The target was a SUKH-3 domain containing protein from Streptomycetaceae.

Target sequence: MKSPPPQEKLDEWLRANGWYPGRENADEAGRLIAIRVNNSKDQGFPLRPWDEVFRFVSSFVGLEFPVPLAPERKFRADPTFGYDGDAELIVELAENLGQRLFPVGWETSENGIVLLDETGRYFYLHHTGAYFLGKNESQALSSLMTGDQEDAEDYYA

Starting minibinder sequence: MSVKIEVRYKNGLLVAVAEDNVVVVRKGKRVPSPTEEEAEYLLSKGVKAKPVKFTNGGYDLILENVKPDMTEEEYLEIIRELDRLLEEFERRRR

Co-folded model of the target and the binder:
């Protein structure tokens, strides 16, 4: 387990990869989120986004964030990434957490789905298990930057 | 650098820990995730695994023979077999 990076290092990482405060692309975020909503309906387990999902994706969409010490591992704010049966798993995790979940991105080397809950917590769903990334955006991005994560079970309701 | 390697299994993933600050994940240097063709080849040769196909066309195999109490030697035999099969697959393609 690694110590979280200083906020300054997180800010440097974000800006080095094209992000800036106030960045937004609401049209693209809305398009991608709608694709994922329809996909979840087609799977039989409809997912419903809320304002924070749109804001997060709008802020980061189109960018790629390589992990500094393992640059083949990258975060992308693309909610459309997934696999057959993942909507059911997302609903099951949401039930265990007591909070609604929606995908906001993924990690490219392990093919894990980054999820946001209604309280602003972030989780990571891999087809082998679920993990906690952070209690807010800054913590979650720091976890993605370092590759650190915890079992989601510790956060079940 | 002096490296202590601990082999742990977590949710079907092999996790190697080298020094307390480093986690080495299951994917090897050459094939972090197999292609669909590689995955199909491995399955055809009797590798016990379940396939996962992603929306971007990516592919993973969940190994069914990985156990929490597996020794390092047992794990290495699995890895060597997978490497041998993928080398055989590459030779047949080229």
């Amino acid at each position: 387990m690694k110590s979280p990076p200083p906020q300054e290092k997180l800010d440097e990482w974000l800006r080095a990869n094209g992000w800036y405060p106030g960045r937004e692309n609401a049209d693209e975020a809305g398009r991608l989120i709608a694709i994922r909503v329809n996909n979840s309906k087609d799977q039989g387990f409809p997912l419903r986004p809320w304002d924070e999902v749109f804001r997060f994706v709008s802020s980061f969409v189109g960018l790629e964030f390589p992990v500094p010490l393992a640059p083949e591992r990258k975060f992308r704010a693309d909610p459309t990434f997934g696999y057959d049966g993942d909507a059911e798993l997302i609903v099951e995790l949401a039930e265990n957490l007591g909070q609604r979940l929606f995908p906001v991105g993924w990690e490219t080397s392990e093919n894990g789905i980054v999820l946001l809950d209604e309280t602003g917590r972030y989780f990571y769903l891999h087809h082998t298990g679920a993990y906690f990334l952070g209690k807010n955006e800054s913590q979650a991005l720091s976890s993605l930057m370092t590759g650190d994560q915890e079992d989601a079970e510790d956060y079940y309701a | 650098m002096s490296v202590k390697i601990e082999v742990r299994y977590k949710n079907g993933l092999l996790v190697a820990v080298a020094e307390d600050n480093v986690v080495v994940v299951r994917k090897g240097k050459r094939v972090p995730s197999p292609t669909e063709e590689e995955a199909e080849y491995l399955l055809s040769k009797g590798v016990k695994a379940k396939p996962v196909k992603f929306t971007n066309g990516g592919y993973d195999l969940i190994l069914e023979n990985v156990k929490p109490d597996m020794t390092e030697e047992e794990y290495l035999e699995i890895i060597r077999e997978l490497d041998r099969l993928l080398e055989e697959f590459e030779r047949r393609r080229r």

All structures and binding effects described here were computed rather than measured.

## Step 1

T55Q+N56I ranked worse than the starting design, which remained the current lead. The edits lengthened a polar side chain in a binder loop and made its neighbour hydrophobic. Neither design could be placed reliably on the target, so no contact explained the drop.

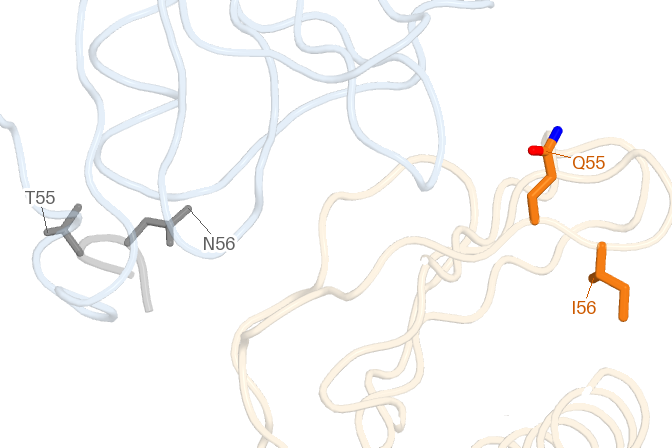
T55Q+N56I, with the old binder laid onto the new pose, old side chains gray and new ones orange; target residues, blue in close-ups, are too distant to appear here. Throughout, dashed lines are the polar contacts of just the one model drawn; the text counts only contacts that most of the models share.

## Step 2

K10R+K53L+F54L+D60E was predicted to be damaging. Binder loop position 10 and strand 6 position 60 kept their charges, while strand 5 traded a lysine and an aromatic ring for leucines. The binding mode stayed uncertain, as did the cause.

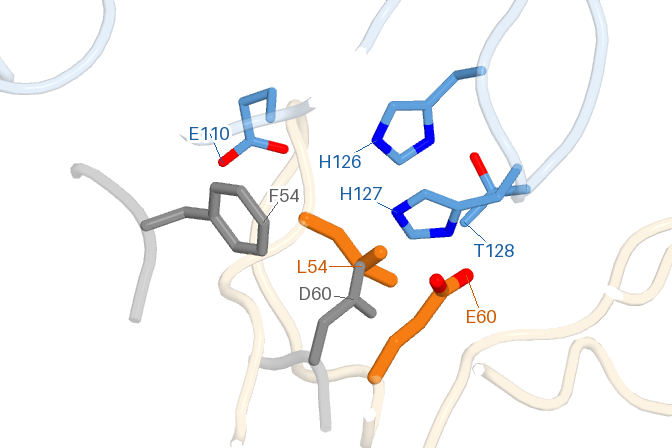
F54L+D60E near target E110, H126, H127 and T128, with the old binder overlaid on the new pose.

## Step 3

K10Y+L13W+F54N+I62S ranked below the current lead. The binder gained aromatics in a loop and strand 2, while hydrophobic residues in strands 5 and 6 became polar. There was no dependable pose to interpret.

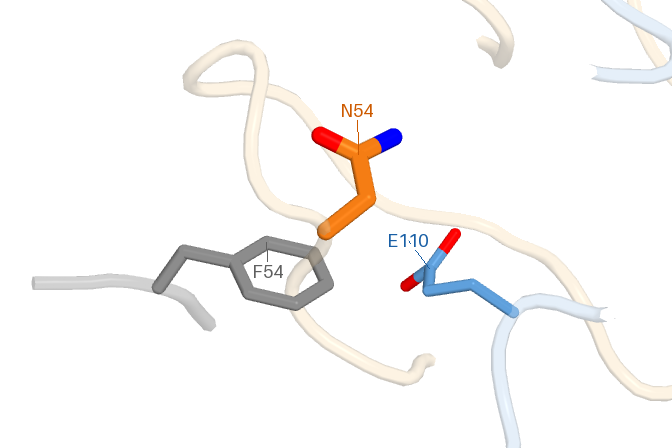
F54N near target E110, with the old binder overlaid on the new pose.

## Step 4

K10I+R26Q+V52A+N56F was expected to reduce affinity. It removed positive charges from a binder loop and strand 3, shortened a strand 5 side chain and added a loop aromatic. Placement on the target remained too doubtful to suggest a reason.

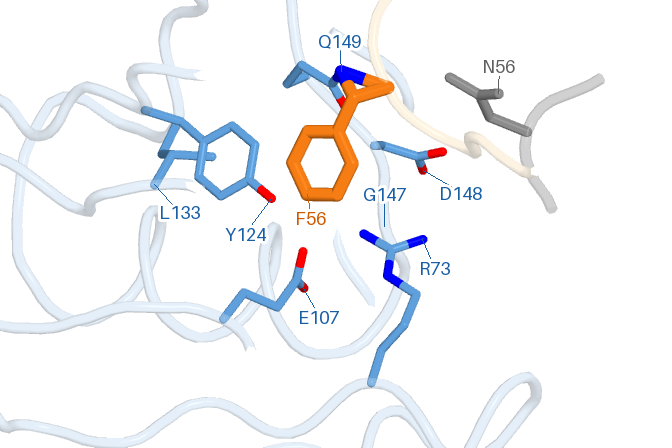
N56F with target residues including R73, Y124 and L133, the old binder superposed on the new pose.

## Step 5

L13I+N21D+R26M+K27R was predicted to be tolerated, ranking about level with the current lead, and was not kept. The swaps in binder strand 2 and at loop position 27 were conservative, while strand 3 became more negative. No clear binding mode emerged.

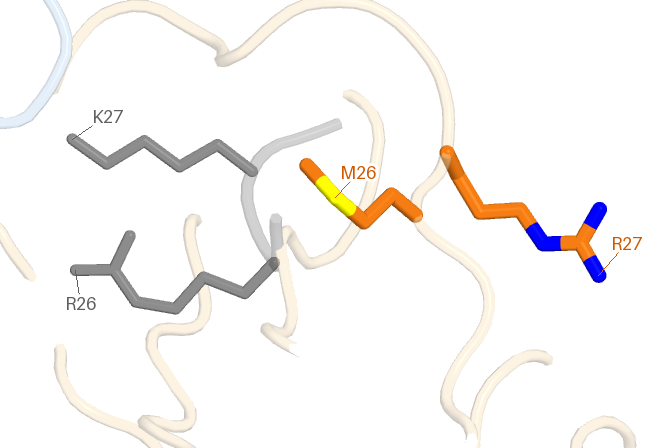
R26M+K27R, with the old binder overlaid on the new pose and no target residue near enough to draw.

## Step 6

With N21Y+V52S+F54D+T55Y, the design ranked worse. Tyrosines entered binder strand 3 and a loop, and strand 5 lost hydrophobic side chains. The modelled complex was too uncertain to show which edit mattered.

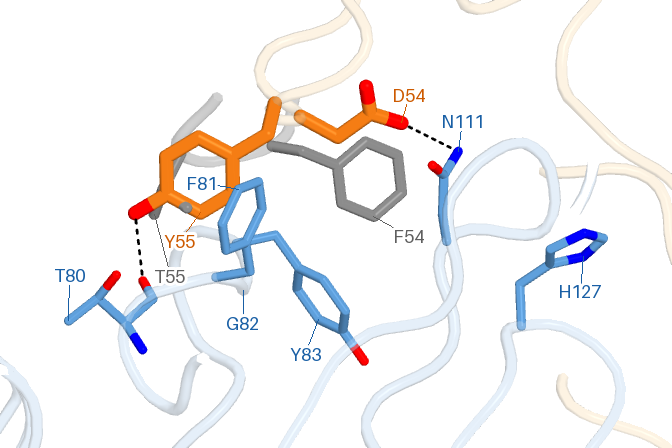
F54D+T55Y with target T80, F81, G82, Y83, N111 and H127.

## Step 7

N21L+K27H left the ranking about the same, and the starting design stayed the current lead. An amide in binder strand 3 became hydrophobic and a loop lysine became a mostly neutral histidine, without settling the pose.

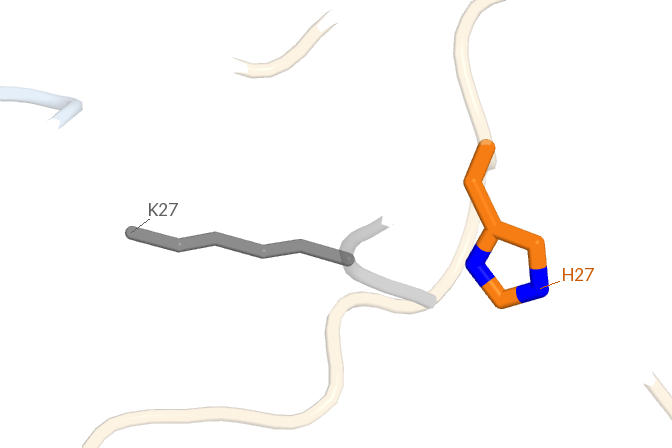
K27H, with the old binder superposed on the new pose and no target residue within drawing range.

## Step 8

The prediction for K27N+S33Q+N56F+I62H was damaging. These edits altered two binder loops, lengthened a polar residue in strand 4 and put a polar ring in strand 6. Again there were no trustworthy contacts to compare.

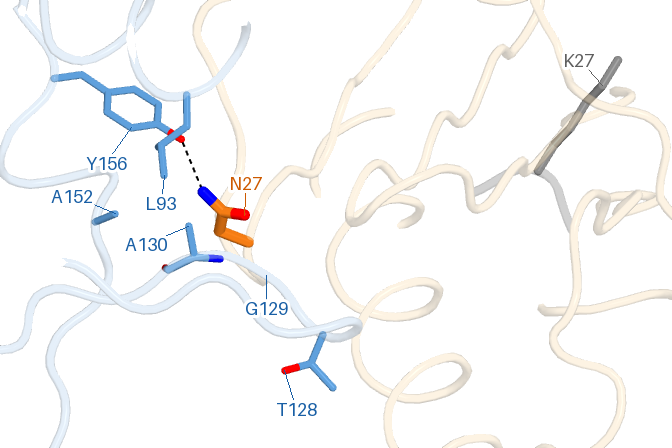
K27N with target residues including T128, G129 and A130, the old binder overlaid on the new pose.

## Step 9

V7R+D20N+N21S+F54M ranked better and became the current lead. For the first time, the binder had a well-defined pose. Its M54, in strand 5, nestled against target F81, Y83 and N111. Binder R7 in strand 1, N20 in a loop and S21 in strand 3 made no consistent target contact.

Methionine is hydrophobic and flexible, so it may have fitted those aromatic rings better than the rigid phenylalanine, or the branched leucine and polar asparagine and aspartate tried earlier. Position 54 was never edited alone, however, so the gain could only be assigned to the whole set.

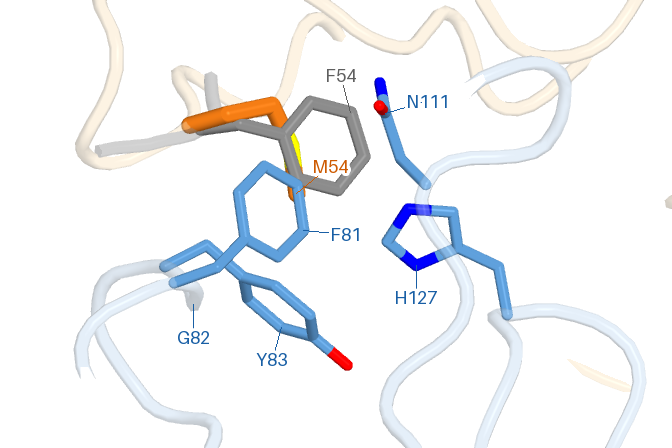
F54M with target F81, G82, Y83, N111 and H127.

## Step 10

R8H+N20V+K29P+T55F was predicted to be severely damaging, and the pose became uncertain again. In the current lead, binder loop residue T55 lay against target G82, hydrogen-bonding to the backbone of T80 and G82 through its side chain and to G82 through its own backbone. Binder R8 only grazed target T128, while binder N20 and K29 had no lasting contact.

Phenylalanine lacks threonine's hydroxyl and is bulky for so close an approach, which could explain the loss. Proline might also have disturbed binder strand 4.

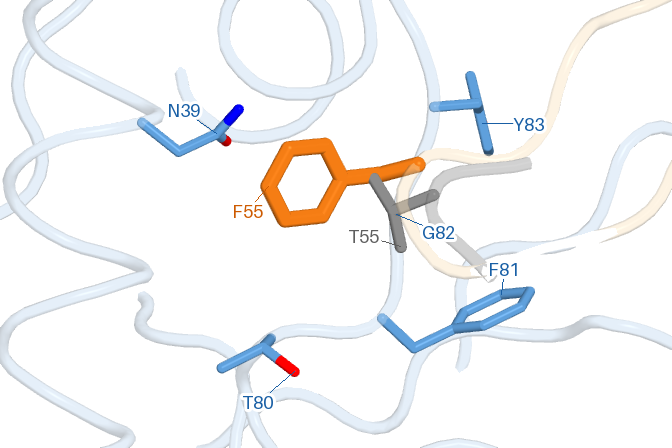
T55F with target N39, T80, F81, G82 and Y83.

## Step 11

V52T+D60N ranked worse than the current lead. Binder V52 in strand 5 had rested against target Y83 and H127, and binder D60 in strand 6 had packed against and hydrogen-bonded to target N111 and H127. Afterwards the binder had no reliable placement. Both edits roughly preserved shape, suggesting that the added polarity at 52, the lost charge at 60, or both were responsible.

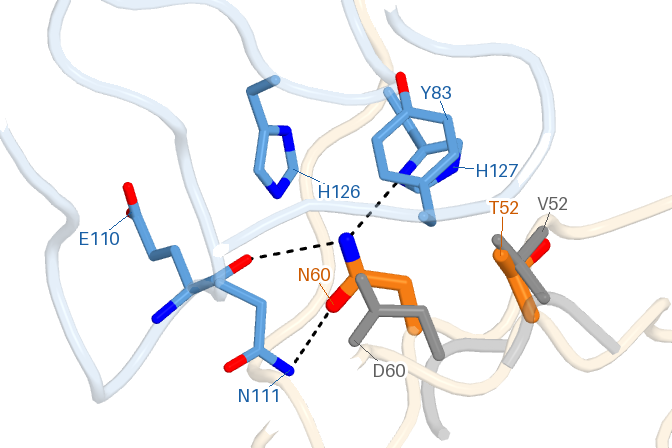
V52T+D60N with target Y83, E110, N111, H126 and H127.

## Step 12

L14R+P32L was expected to enhance affinity greatly, and both edits were carried into the current lead. In binder strand 2, L14 had made no persistent contact, whereas R14 formed a salt bridge with target E110 and a hydrogen bond to S109. It also lay against target R73 despite their shared positive charge. In binder strand 4, P32 had brushed target E110, and L32 held no steady contact.

Arginine's reach and charge plausibly suited this polar target loop, with E110 offsetting repulsion from R73. But the binder also took a different pose, and neither edit was tested separately.

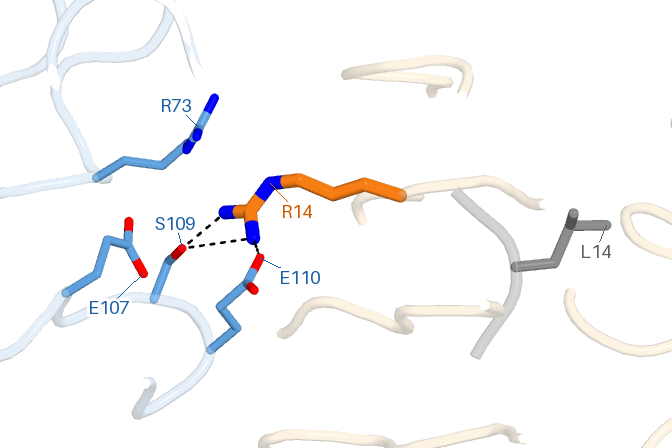
L14R with target R73, E107, S109 and E110, the old binder overlaid on the new pose.

## Step 13

E6M+R26S+V52T+Y59I ranked far worse. Binder R26 in strand 3 had stretched along target T128 and Y131 and hydrogen-bonded to Q149. The shorter S26 still met T128 and hydrogen-bonded to Y131, but no longer reached Q149. In the binder, M6 lost E6's faint touch on target R73, I59 lost Y59's backbone hydrogen bond to target N111, and T52 kept the packing on target Y83 and H127.

Elsewhere, binder R7 lost a salt bridge it made with target D148 in the current lead, and binder R14 left target R73. The damage therefore seemed spread across the interface.

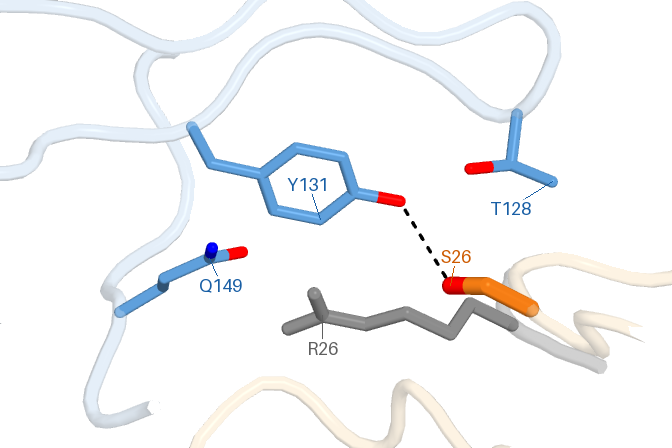
R26S with target T128, Y131 and Q149.

## Step 14

A large reduction in affinity was expected from V24Y+V31T. Binder V24 in strand 3 had sat against target E110 and H126, but Y24 retained only H126. Binder V31 in strand 4 had covered target H126 and H127, whereas T31 made no stable contact. The pose shifted, again parting binder R7 from target D148 and binder R14 from target R73. Tyrosine may have been too large beside these histidines, or threonine too polar.

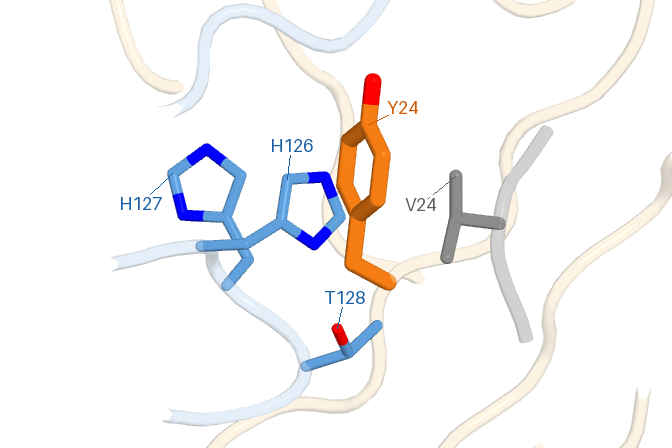
V24Y with target H126, H127 and T128, the old binder superposed on the new pose.

## Step 15

V52T+D60N, now made on the current lead from step 12, ranked worse again. This time the local contacts survived. Binder T52 added a hydrogen bond to target H127, and binder N60 added one to the backbone of target E110. Binder S33 and M54 also gained packing against target E110 and H127, respectively.

However, binder R7 and R14 lost their salt bridges, and binder T55 lost its hydrogen bond to the target T80 backbone. The new contacts apparently did not repay those losses elsewhere.

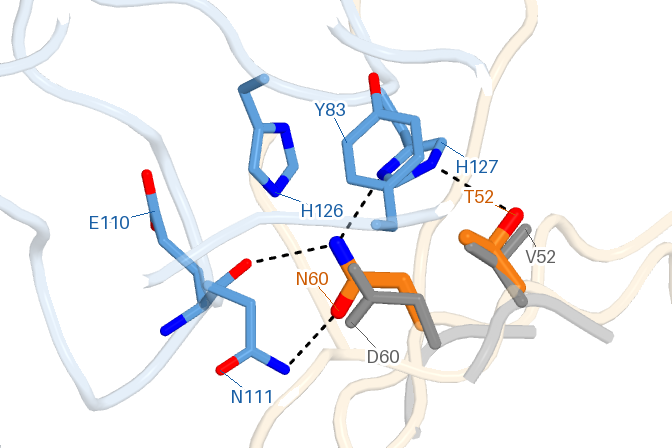
V52T+D60N among target Y83, E110, N111, H126 and H127.

## Step 16

V31Q+S33L was predicted to be highly damaging and left no credible pose. Both edits lay in binder strand 4, where V31 had packed against target H126 and H127, and S33 had skimmed target S109, E110 and N111. A longer, polar glutamine may have spoiled the histidine packing, or leucine may have crowded the target loop.

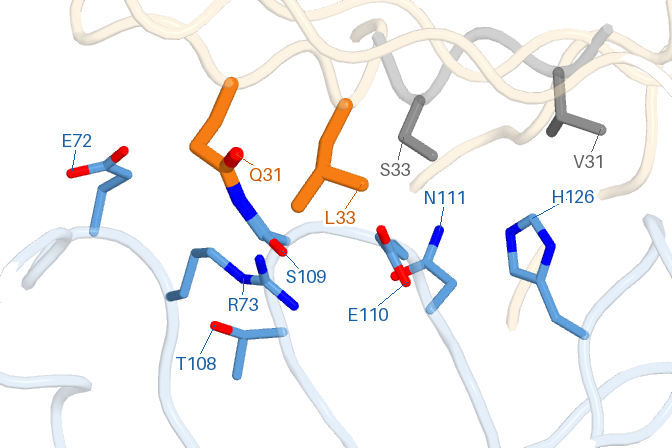
V31Q+S33L with target residues including S109, E110, N111 and H126.

## Step 17

R7H+K27N+V31L+Y59F ranked far below the current lead. Binder R7, though near the positive target K2, had bridged to target D148 and both packed against G147 and hydrogen-bonded to its backbone. H7 touched target A70 instead. Binder K27 had formed a salt bridge with target D151, lain against Y131 and hydrogen-bonded to the A130 backbone. N27 offered only a hydrogen bond to the target T128 backbone.

Binder L31 kept the histidine packing, but F59 merely grazed target N111, without the earlier backbone hydrogen bond. Binder Y9 gained contact with target G147, while binder R14 lost target R73 and S109. Removing long, positive side chains opposite the target's aspartates was a plausible cause, though no edit was isolated.

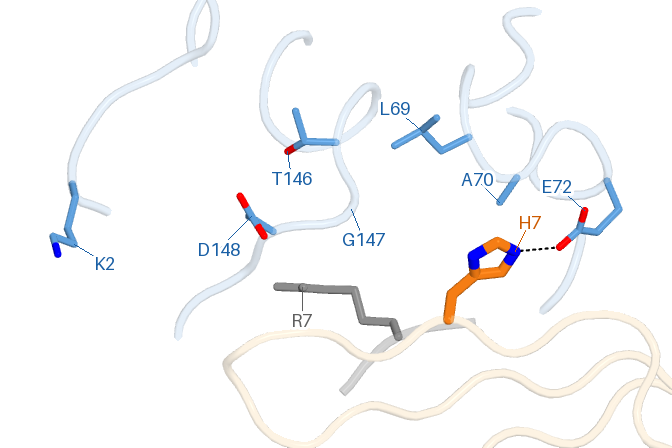
R7H with target residues including K2, A70, G147 and D148.

## Final design

The best design came from step 12. It carried V7R+L14R+D20N+N21S+P32L+F54M, ranked far better than the start and had a confidently predicted interface.

Final sequence: MSVKIERRYKNGLRVAVAENSVVVVRKGKRVLSPTEEEAEYLLSKGVKAKPVKMTNGGYDLILENVKPDMTEEEYLEIIRELDRLLEEFERRRR

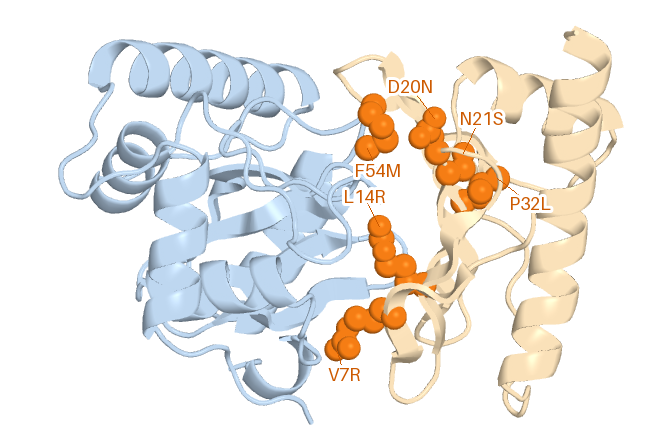
The whole final complex, with the target pale blue, the binder pale orange and side chains that differ from the start as orange spheres.

The predictions favored a binder that combined close hydrophobic packing with long, positive side chains, although each preference was inferred from grouped edits. Binder R7, R14 and K27 paired with target D148, E110 and D151, respectively, and binder R26 spanned target T128, Y131 and Q149. A flexible methionine at binder position 54 suited target F81 and Y83, while compact valines at binder positions 24, 31 and 52 fitted the surface around target H126, H127 and Y83. A small hydroxyl-bearing residue at binder position 55 engaged the target T80 and G82 backbone, and aspartate at binder position 60 engaged target N111 and H127.

The predictions disfavored combinations that shortened binder R7, R26 or K27, added bulky rings at 24 or 55, made 31 or 52 polar, or neutralized D60. Even shape-preserving edits that added hydrogen bonds ranked worse when salt bridges elsewhere were lost.